User: The target is a BolA family transcriptional regulator from a Pelagibacteraceae bacterium, and the binder is an antibody Fv.

Target: MNLDNIKILLQDISQFEILEIIDNSAKHKGHTGVENSSTMLTHVELRILNKNNLNKIDIHRTIHKKLDSVFKFGLHSLEIKISNR

Starting design: VH: QVQLTESGPGLVAPSQSLSITCTVSGFSLTDYGVHWVRQPPGKGLEWLVVILPSGSSLYNSALKSRLSISKDNSKSQVFLKMNSLQTDDTAMYYCARGVALDYWGQGTTLTVSS VL: DIELTQSPATLSVTPGDSVSLSCRASQSVNFMLHWYQQKSHESPRLLIKYISTRDSGIPSRFSGSGSGTDFTLSINSVETEDFGMYFCQQRTLKGSTFGGGTKLEIK

Predicted starting complex, target first:
Amino acid sequence: MNLDNIKILLQDISQFEILEIIDNSAKHKGHTGVENSSTMLTHVELRILNKNNLNKIDIHRTIHKKLDSVFKFGLHSLEIKISNR
Amino acid sequence: QVQLTESGPGLVAPSQSLSITCTVSGFSLTDYGVHWVRQPPGKGLEWLVVILPSGSSLYNSALKSRLSISKDNSKSQVFLKMNSLQTDDTAMYYCARGVALDYWGQGTTLTVSS
Amino acid sequence: DIELTQSPATLSVTPGDSVSLSCRASQSVNFMLHWYQQKSHESPRLLIKYISTRDSGIPSRFSGSGSGTDFTLSINSVETEDFGMYFCQQRTLKGSTFGGGTKLEIK
Repeated sequence: MNLDNIKILLQDISQFEILEIIDNSAKHKGHTGVENSSTMLTHVELRILNKNNLNKIDIHRTIHKKLDSVFKFGLHSLEIKISNR
Repeated sequence: QVQLTESGPGLVAPSQSLSITCTVSGFSLTDYGVHWVRQPPGKGLEWLVVILPSGSSLYNSALKSRLSISKDNSKSQVFLKMNSLQTDDTAMYYCARGVALDYWGQGTTLTVSS
Repeated sequence: DIELTQSPATLSVTPGDSVSLSCRASQSVNFMLHWYQQKSHESPRLLIKYISTRDSGIPSRFSGSGSGTDFTLSINSVETEDFGMYFCQQRTLKGSTFGGGTKLEIK
């Protein structure tokens, strides 16, 4: 599982803007539960522009629905940071 | 109820253009990409194009010079145009939605014949 | 372009047999591999998405496995309604392709 997979799954979203998809896997290398995953995408941070003033809970719900499959393929953590501007 | 329905001309002469429409209901074109897939009689599936929620498109590289796709979000319609039709463009044309194509239309037949 | 090669082209079986259908990619597609069933004169139907996840309403006798470039659809105890065509499909940032298909037919 890699960043291109995340990009493909998020291409079905237009209600808000994906500013950045950040691979934070290196920051968590050697933590319990991430051993032997140093060559895989395990920790992702999404930076979102809420251009349409959507409810933040709905943004989180939409993203998790679209990315449901990636947790089966090694994603350990997903952080979502939402900006209004 | 998620539905996709294709409509098209049925019969077209060689060298002409195809215009077919996918009308969708039960979901918004701002939430899902819509693909066109064709199937010649007795043959397999060929992926043609997707229009993404943003309006961006990805094309089958072999057919890109002859294809264009557009949509009208407010009418829930996706439009496929294919130029310079030949007899080997005869096929069933389907529209389908998503990354994994979980809903398909019933298809519309295009016959290219003089 | 990524080429998907399905084998065998035709698989003749008796109901109750268990079978495996192969899909091989010319380069890695990671987990972006889906399986479809198509019965005569019908639209394709999604069976398995993302290698191994059954779509809603798909019987548990269908299962998917594999990784990277080598993928398998398994049908445990084939039923008469399972005869038809099976296609694999891949997706990348550049688009998608289908495999050539495997015909599952009654022996």

How does this design sit on the target?

Advisor: All structures and outcomes here come from a prediction model, with no experimental confirmation. H: and L: mark the binder's heavy and light chains, target residues have no prefix, and numbering is sequential along each chain.

The light chain covers a mostly helical surface. L:N30 hydrogen-bonds to M1 and N5, L:F31 lies against M1, N5 and F73, and L:Y50 meets L9 and S69. L:M32, L:R91, L:L93 and the heavy chain's H:V99 gather around I8. Along the adjoining target loop, H:T30, H:D31 and H:G33 hydrogen-bond to S14, Q15 and D12 respectively.

Each trial makes one or more swaps in the parent, meaning the best design so far.

User: What does H:L52P do?

Advisor: Predicted affinity decreases. In CDR-H2, the leucine rests against Q11, whereas proline hardly reaches it, and neighboring H:P53 loses its own Q11 contact. This suggests that the position needs a side chain with more reach.

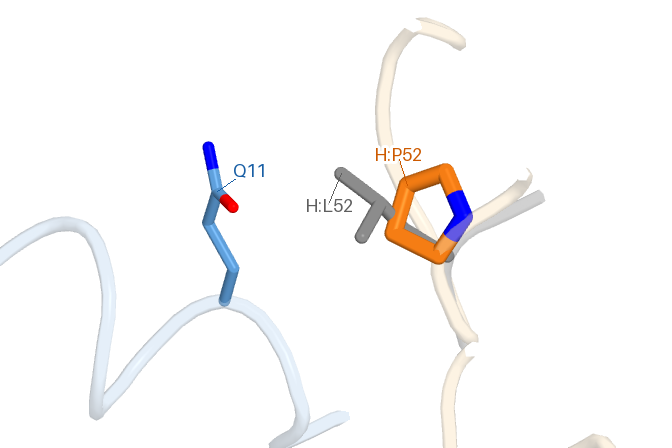
H:L52P beside Q11, with the old side chain gray, the new one orange and the target blue. In every panel, a dashed line is a polar contact in that particular model; the text goes by what most predictions agree on, which may be fewer bonds.

User: How about L:F31K/L:S52E/L:L93Y?

Advisor: It ranks worse. Lysine at L:31 keeps M1 and F73 but loses N5, and tyrosine at L:93 only grazes the helix where leucine fitted against D4, K7 and I8. L:E52 picks up F73, but the lost packing may outweigh that.

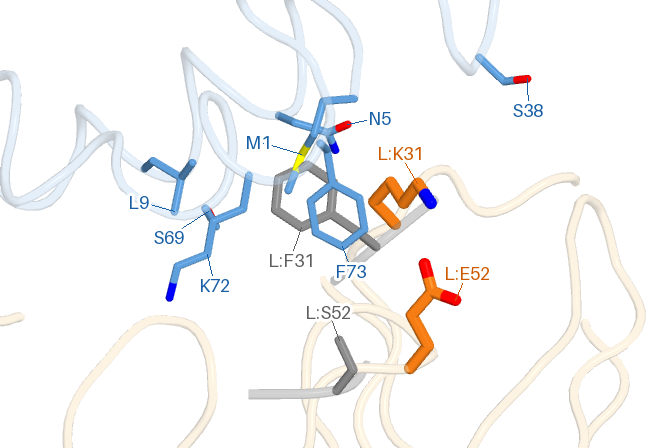
L:F31K and L:S52E, with target residues including M1, N5, K72 and F73.

User: And H:P53K/L:N30E/L:Y50N?

Advisor: This is expected to be a much weaker binder. H:K53 bonds to the Q11 backbone but gives up proline's contact with D12, while H:T30 and H:D31 lose their bonds to S14, Q15 and K66. L:E30 drops the N5 bond, and L:N50 no longer reaches L9. With losses across both chains, no single swap can be blamed.

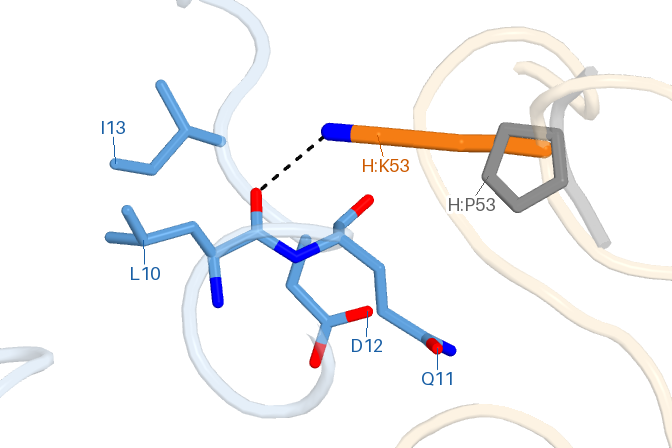
H:P53K near L10, Q11, D12 and I13, with the old binder laid onto the new pose.

User: What happens with H:T30F/L:L93Y?

Advisor: The design is predicted to bind more weakly. H:F30 keeps the S14 bond, which uses the binder's backbone. In CDR-L3, tyrosine retains D4 but loses leucine's contacts with K7 and I8. Both trials containing L:L93Y lose packing here, so the ring probably fits this helix poorly, though neither isolates it.

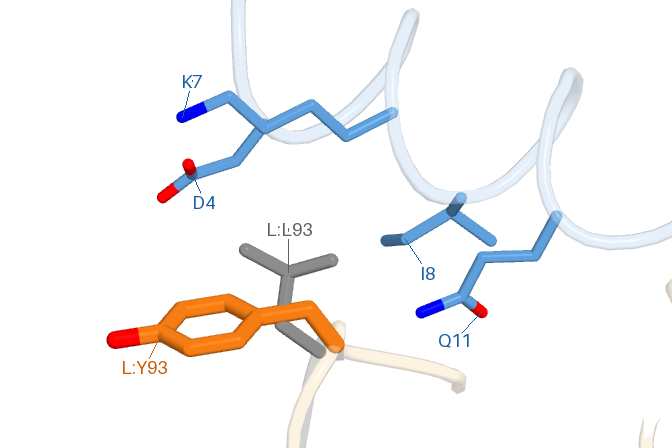
L:L93Y with D4, K7, I8 and Q11.

User: What about H:Y32D/L:Y50K/L:T53Y?

Advisor: Predicted affinity decreases. H:D32 replaces a loosely touching tyrosine with a negative charge near D12, a likely repulsion, and the bond from H:G33 to D12 disappears. L:K50 hydrogen-bonds to S69 but gives up the ring's packing against L9 and S69. L:Y53 keeps the K72 bond and adds packing with K72 and F73, apparently too little to compensate.

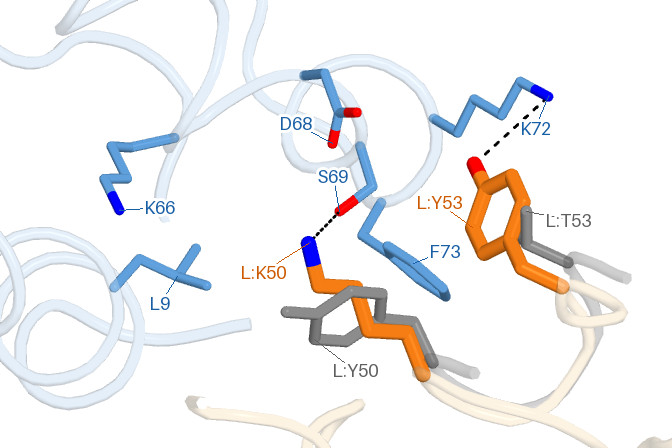
L:Y50K and L:T53Y, with target residues including L9, S69, K72 and F73.

User: How does L:F31Y fare?

Advisor: Predicted affinity increases, and this becomes the parent. The CDR-L1 ring still lies against M1, N5 and F73, and now also touches V70 and hydrogen-bonds to its backbone. The bond from L:T53 to K72 is lost. Tyrosine's hydroxyl probably explains the gain, adding a polar anchor while preserving the aromatic fit.

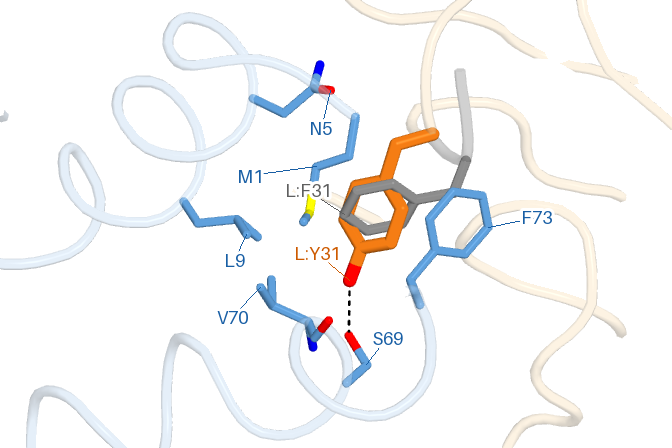
L:F31Y among M1, N5, L9, S69, V70 and F73.

User: What comes of H:Y32E/L:Y31M/L:R91Y?

Advisor: It ranks worse than the new parent. Methionine at L:31 stays against N5, V70 and F73 but loses M1 and the V70 backbone bond. H:E32 forms a salt bridge with K66, yet it also puts a negative charge near D12. L:Y91 touches I8 as arginine does. Either the lost anchor or repulsion could be responsible.

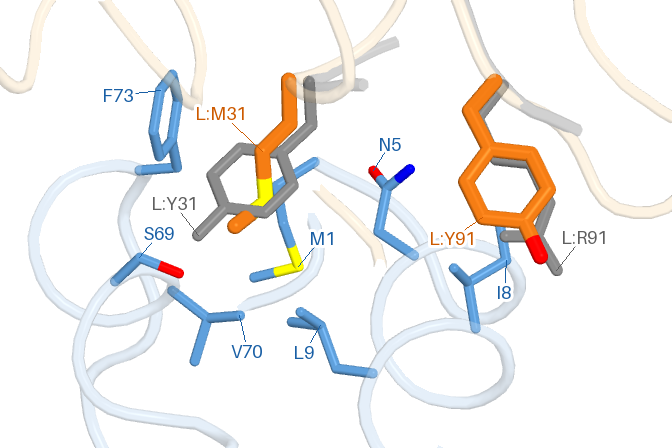
L:Y31M and L:R91Y, with target residues including M1, I8, V70 and F73.

User: And H:G33V/L:Y31V/L:L93F?

Advisor: Predicted affinity decreases sharply. The model cannot place this binder reliably, so there are no new contacts to interpret. In the parent, H:G33 bonds to D12 through its backbone, L:Y31 reaches V70, and L:L93 lies along D4, K7 and I8. Crowding at the glycine site or losing the tyrosine ring could matter, but that is conjecture.

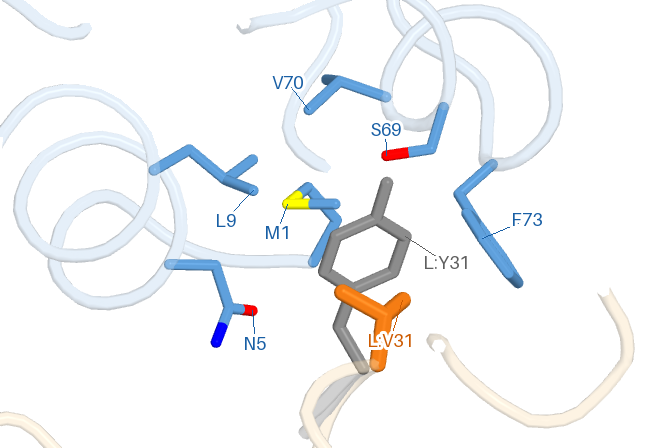
L:Y31V, with target residues including M1, N5, V70 and F73.

User: What does H:D31H/H:V99S do?

Advisor: The result is expected to be a weaker binder. Histidine loses the bonds that H:D31 makes to Q15 and K66. In CDR-H3, small, polar serine gives up valine's hydrophobic contact with I8 and L9. Both new residues merely brush D12, and either loss could contribute.

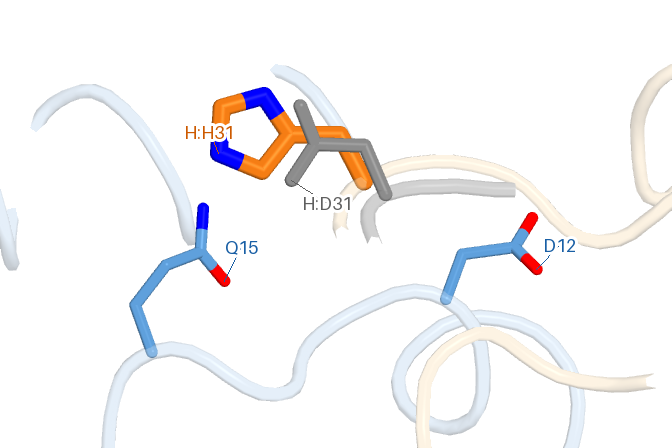
H:D31H beside D12 and Q15.

User: How about H:T30L/H:L52F?

Advisor: It is predicted to bind more tightly, and both swaps carry forward. H:L30 keeps the backbone bond to S14, and H:F52 rests against Q11 as leucine does, while H:P53 loses Q11. A broad ring may cover the glutamine better, but the contacts do not clearly explain the gain or show which swap supplies it.

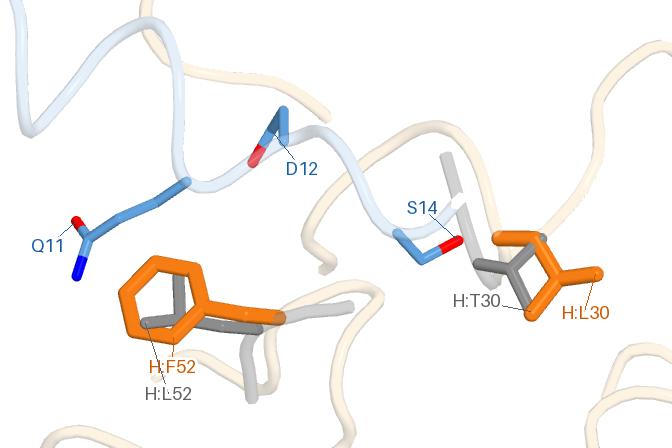
H:T30L and H:L52F with Q11, D12 and S14.

User: What about L:D55E?

Advisor: Predicted affinity is essentially unchanged, so the parent stays. Neither aspartate nor the longer glutamate makes a lasting target contact from this CDR-L2 position, and the charge is the same.

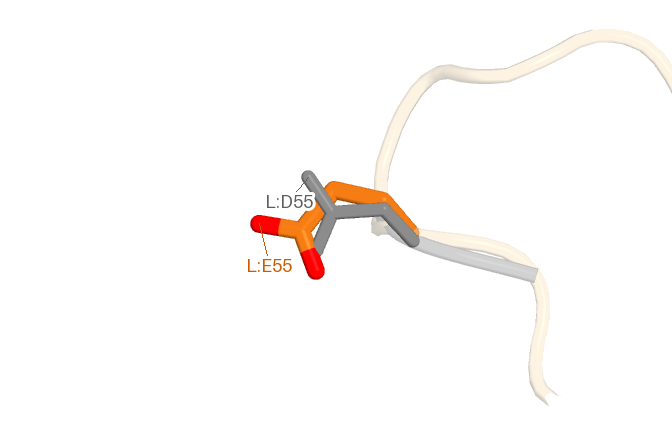
L:D55E, with no target residue close enough to be drawn.

User: And H:S54T/L:N30S/L:D55E?

Advisor: This ranks better and becomes the parent, with all three swaps kept. Threonine's extra methyl group may be what lets H:T54 settle against S14, which serine only skims. The smaller L:S30 gives up packing against M1 but preserves hydrogen bonds to its backbone and to N5. Since L:D55E alone makes little difference, the gain probably comes from one or both of the others.

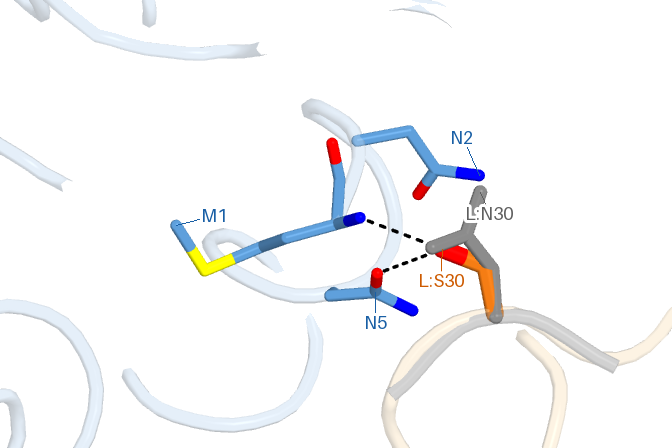
L:N30S beside M1, N2 and N5.

User: What happens with L:Y50R/L:L93I?

Advisor: The design is predicted to bind far more weakly. L:R50 hydrogen-bonds to S69 but loses tyrosine's contact with L9. L:I93 keeps D4 while losing K7 and I8, and H:P53 loses a contact it has with S14 in the parent. Reduced cover over hydrophobic I8 and L9 is a plausible cause. Isoleucine branches closer to the backbone than leucine, so similar chemistry need not give a similar fit.

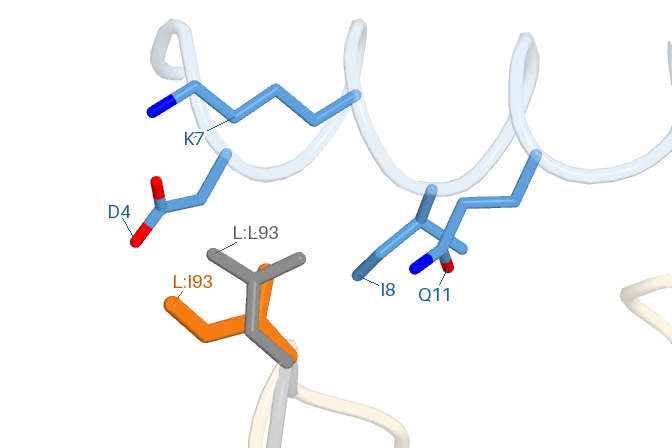
L:L93I with D4, K7, I8 and Q11.

User: How does H:F52N/L:S30D/L:Y31P fare?

Advisor: It ranks far worse. L:D30 loses serine's bonds to M1 and N5. L:P31 still touches M1, N5 and F73, but lacks the bonds that tyrosine makes to both S69 and V70 in this parent. H:N52 stays against Q11 with a smaller surface. New bonds from L:S52 and L:T53 to K72 apparently cannot make up for these changes.

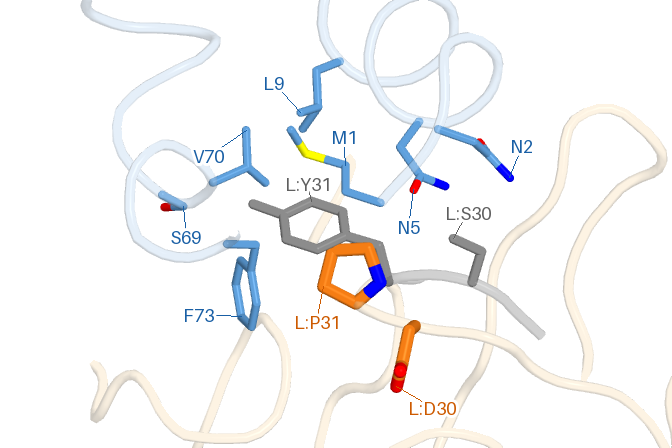
L:Y31P and L:S30D, with target residues including M1, N5, S69 and V70.

User: What does H:T54I/H:V99H do?

Advisor: Predicted affinity decreases. H:I54 keeps threonine's contact with S14, although H:P53 loses its own. H:H99 retains valine's packing against I8 and L9 and adds hydrogen bonds to their backbones and to D12. The contacts therefore do not readily explain the decline. Burying a larger, polar ring may cost more than its bonds return.

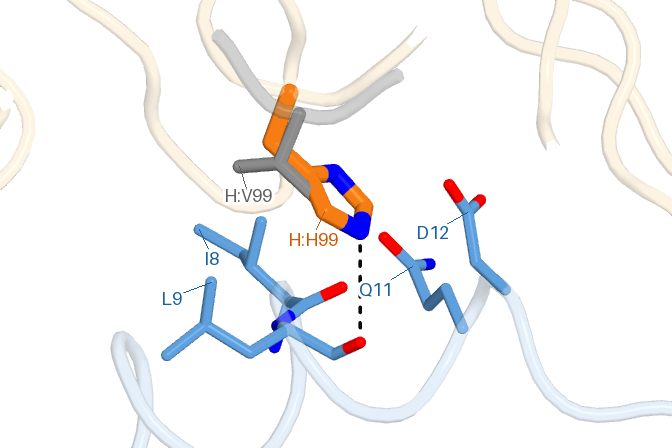
H:V99H among I8, L9, Q11 and D12.

User: What about H:F52G/L:S30H?

Advisor: A much weaker binder is expected. Glycine has no side chain to replace the ring against Q11, and L:H30 touches N2 instead of bonding to M1 and N5. The bonds from H:G33 to D12 and from L:R91 to Q11 also vanish, suggesting that the disturbance spreads beyond the swapped sites.

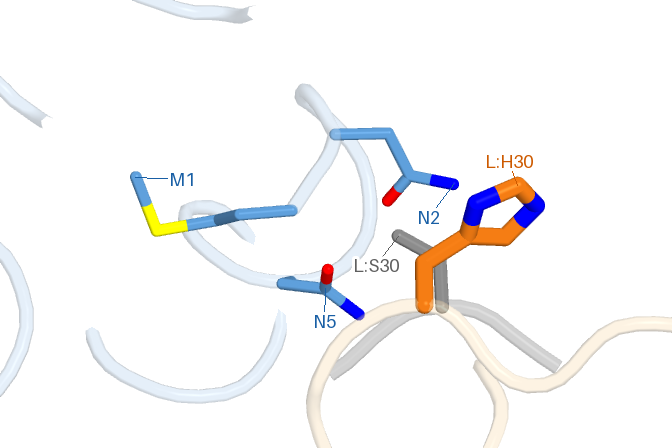
L:S30H beside M1, N2 and N5.

User: And H:F52A/H:P53R/H:T54S?

Advisor: Predicted affinity decreases greatly. H:A52 loses Q11, and H:S54 loses S14. H:R53 keeps proline's packing partners and adds hydrogen bonds along D12, I13 and S14, but the bonds from H:L30 to S14 and from H:D31 to Q15 disappear. Arginine may gain its contacts at its neighbors' expense, though the smaller side chains on either side could matter as much.

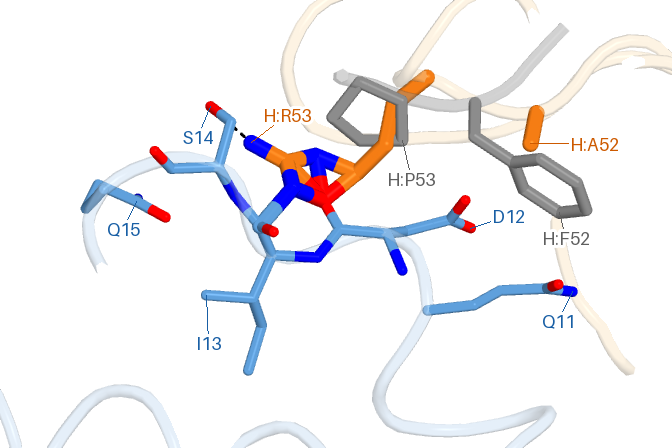
H:P53R and H:F52A with Q11, D12, I13, S14 and Q15.

User: Which design is best overall?

Advisor: The one carrying H:T30L/H:L52F/H:S54T/L:N30S/L:F31Y/L:D55E. It ranks far better than the starting design, and its interface is predicted with confidence.

Final design: VH: QVQLTESGPGLVAPSQSLSITCTVSGFSLLDYGVHWVRQPPGKGLEWLVVIFPTGSSLYNSALKSRLSISKDNSKSQVFLKMNSLQTDDTAMYYCARGVALDYWGQGTTLTVSS VL: DIELTQSPATLSVTPGDSVSLSCRASQSVSYMLHWYQQKSHESPRLLIKYISTRESGIPSRFSGSGSGTDFTLSINSVETEDFGMYFCQQRTLKGSTFGGGTKLEIK

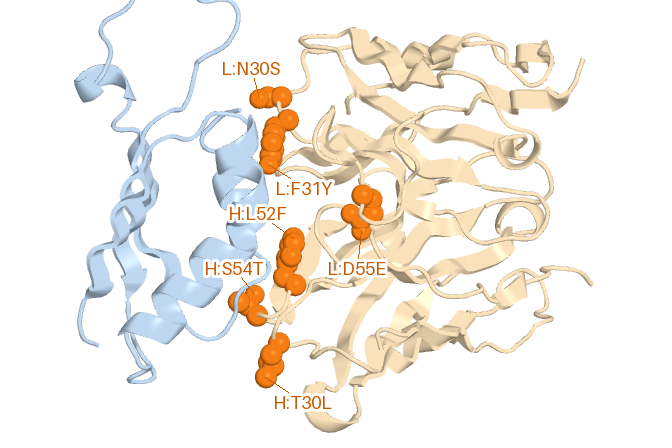
The whole final complex, with the target pale blue, the binder pale orange and the side chains that differ from the start as orange spheres.

User: What does this target want from a binder?

Advisor: The predictions favor close packing over the helices, with hydrogen bonds that preserve that packing. The clearest case is tyrosine at L:31, whose ring meets M1, N5 and F73 while it bonds toward S69 and V70. A single swap also shows that H:52 matters, and the better designs put a large hydrophobic side chain there against Q11, phenylalanine in the best.

The other preferences are less certain because they come from combined swaps. Around I8 and L9, the predictions favor valine at H:99, leucine at L:93 and tyrosine at L:50, alongside L:R91 and the unvaried L:M32. A small, neutral hydrogen-bonding residue at L:30 suits M1 and N5. Along the loop from D12 to Q15, they favor keeping H:D31, H:G33 and H:P53, with threonine at H:54, while H:30 bonds through its backbone with varied side chains.

They disfavor acids at H:32 near D12, small residues or proline at H:52, long positive side chains at H:53, and acidic or bulky residues at L:30. Extra hydrogen bonds do not ensure higher predicted affinity: the designs that gain a bond to S69 from L:50 while giving up its packing against L9 rank worse.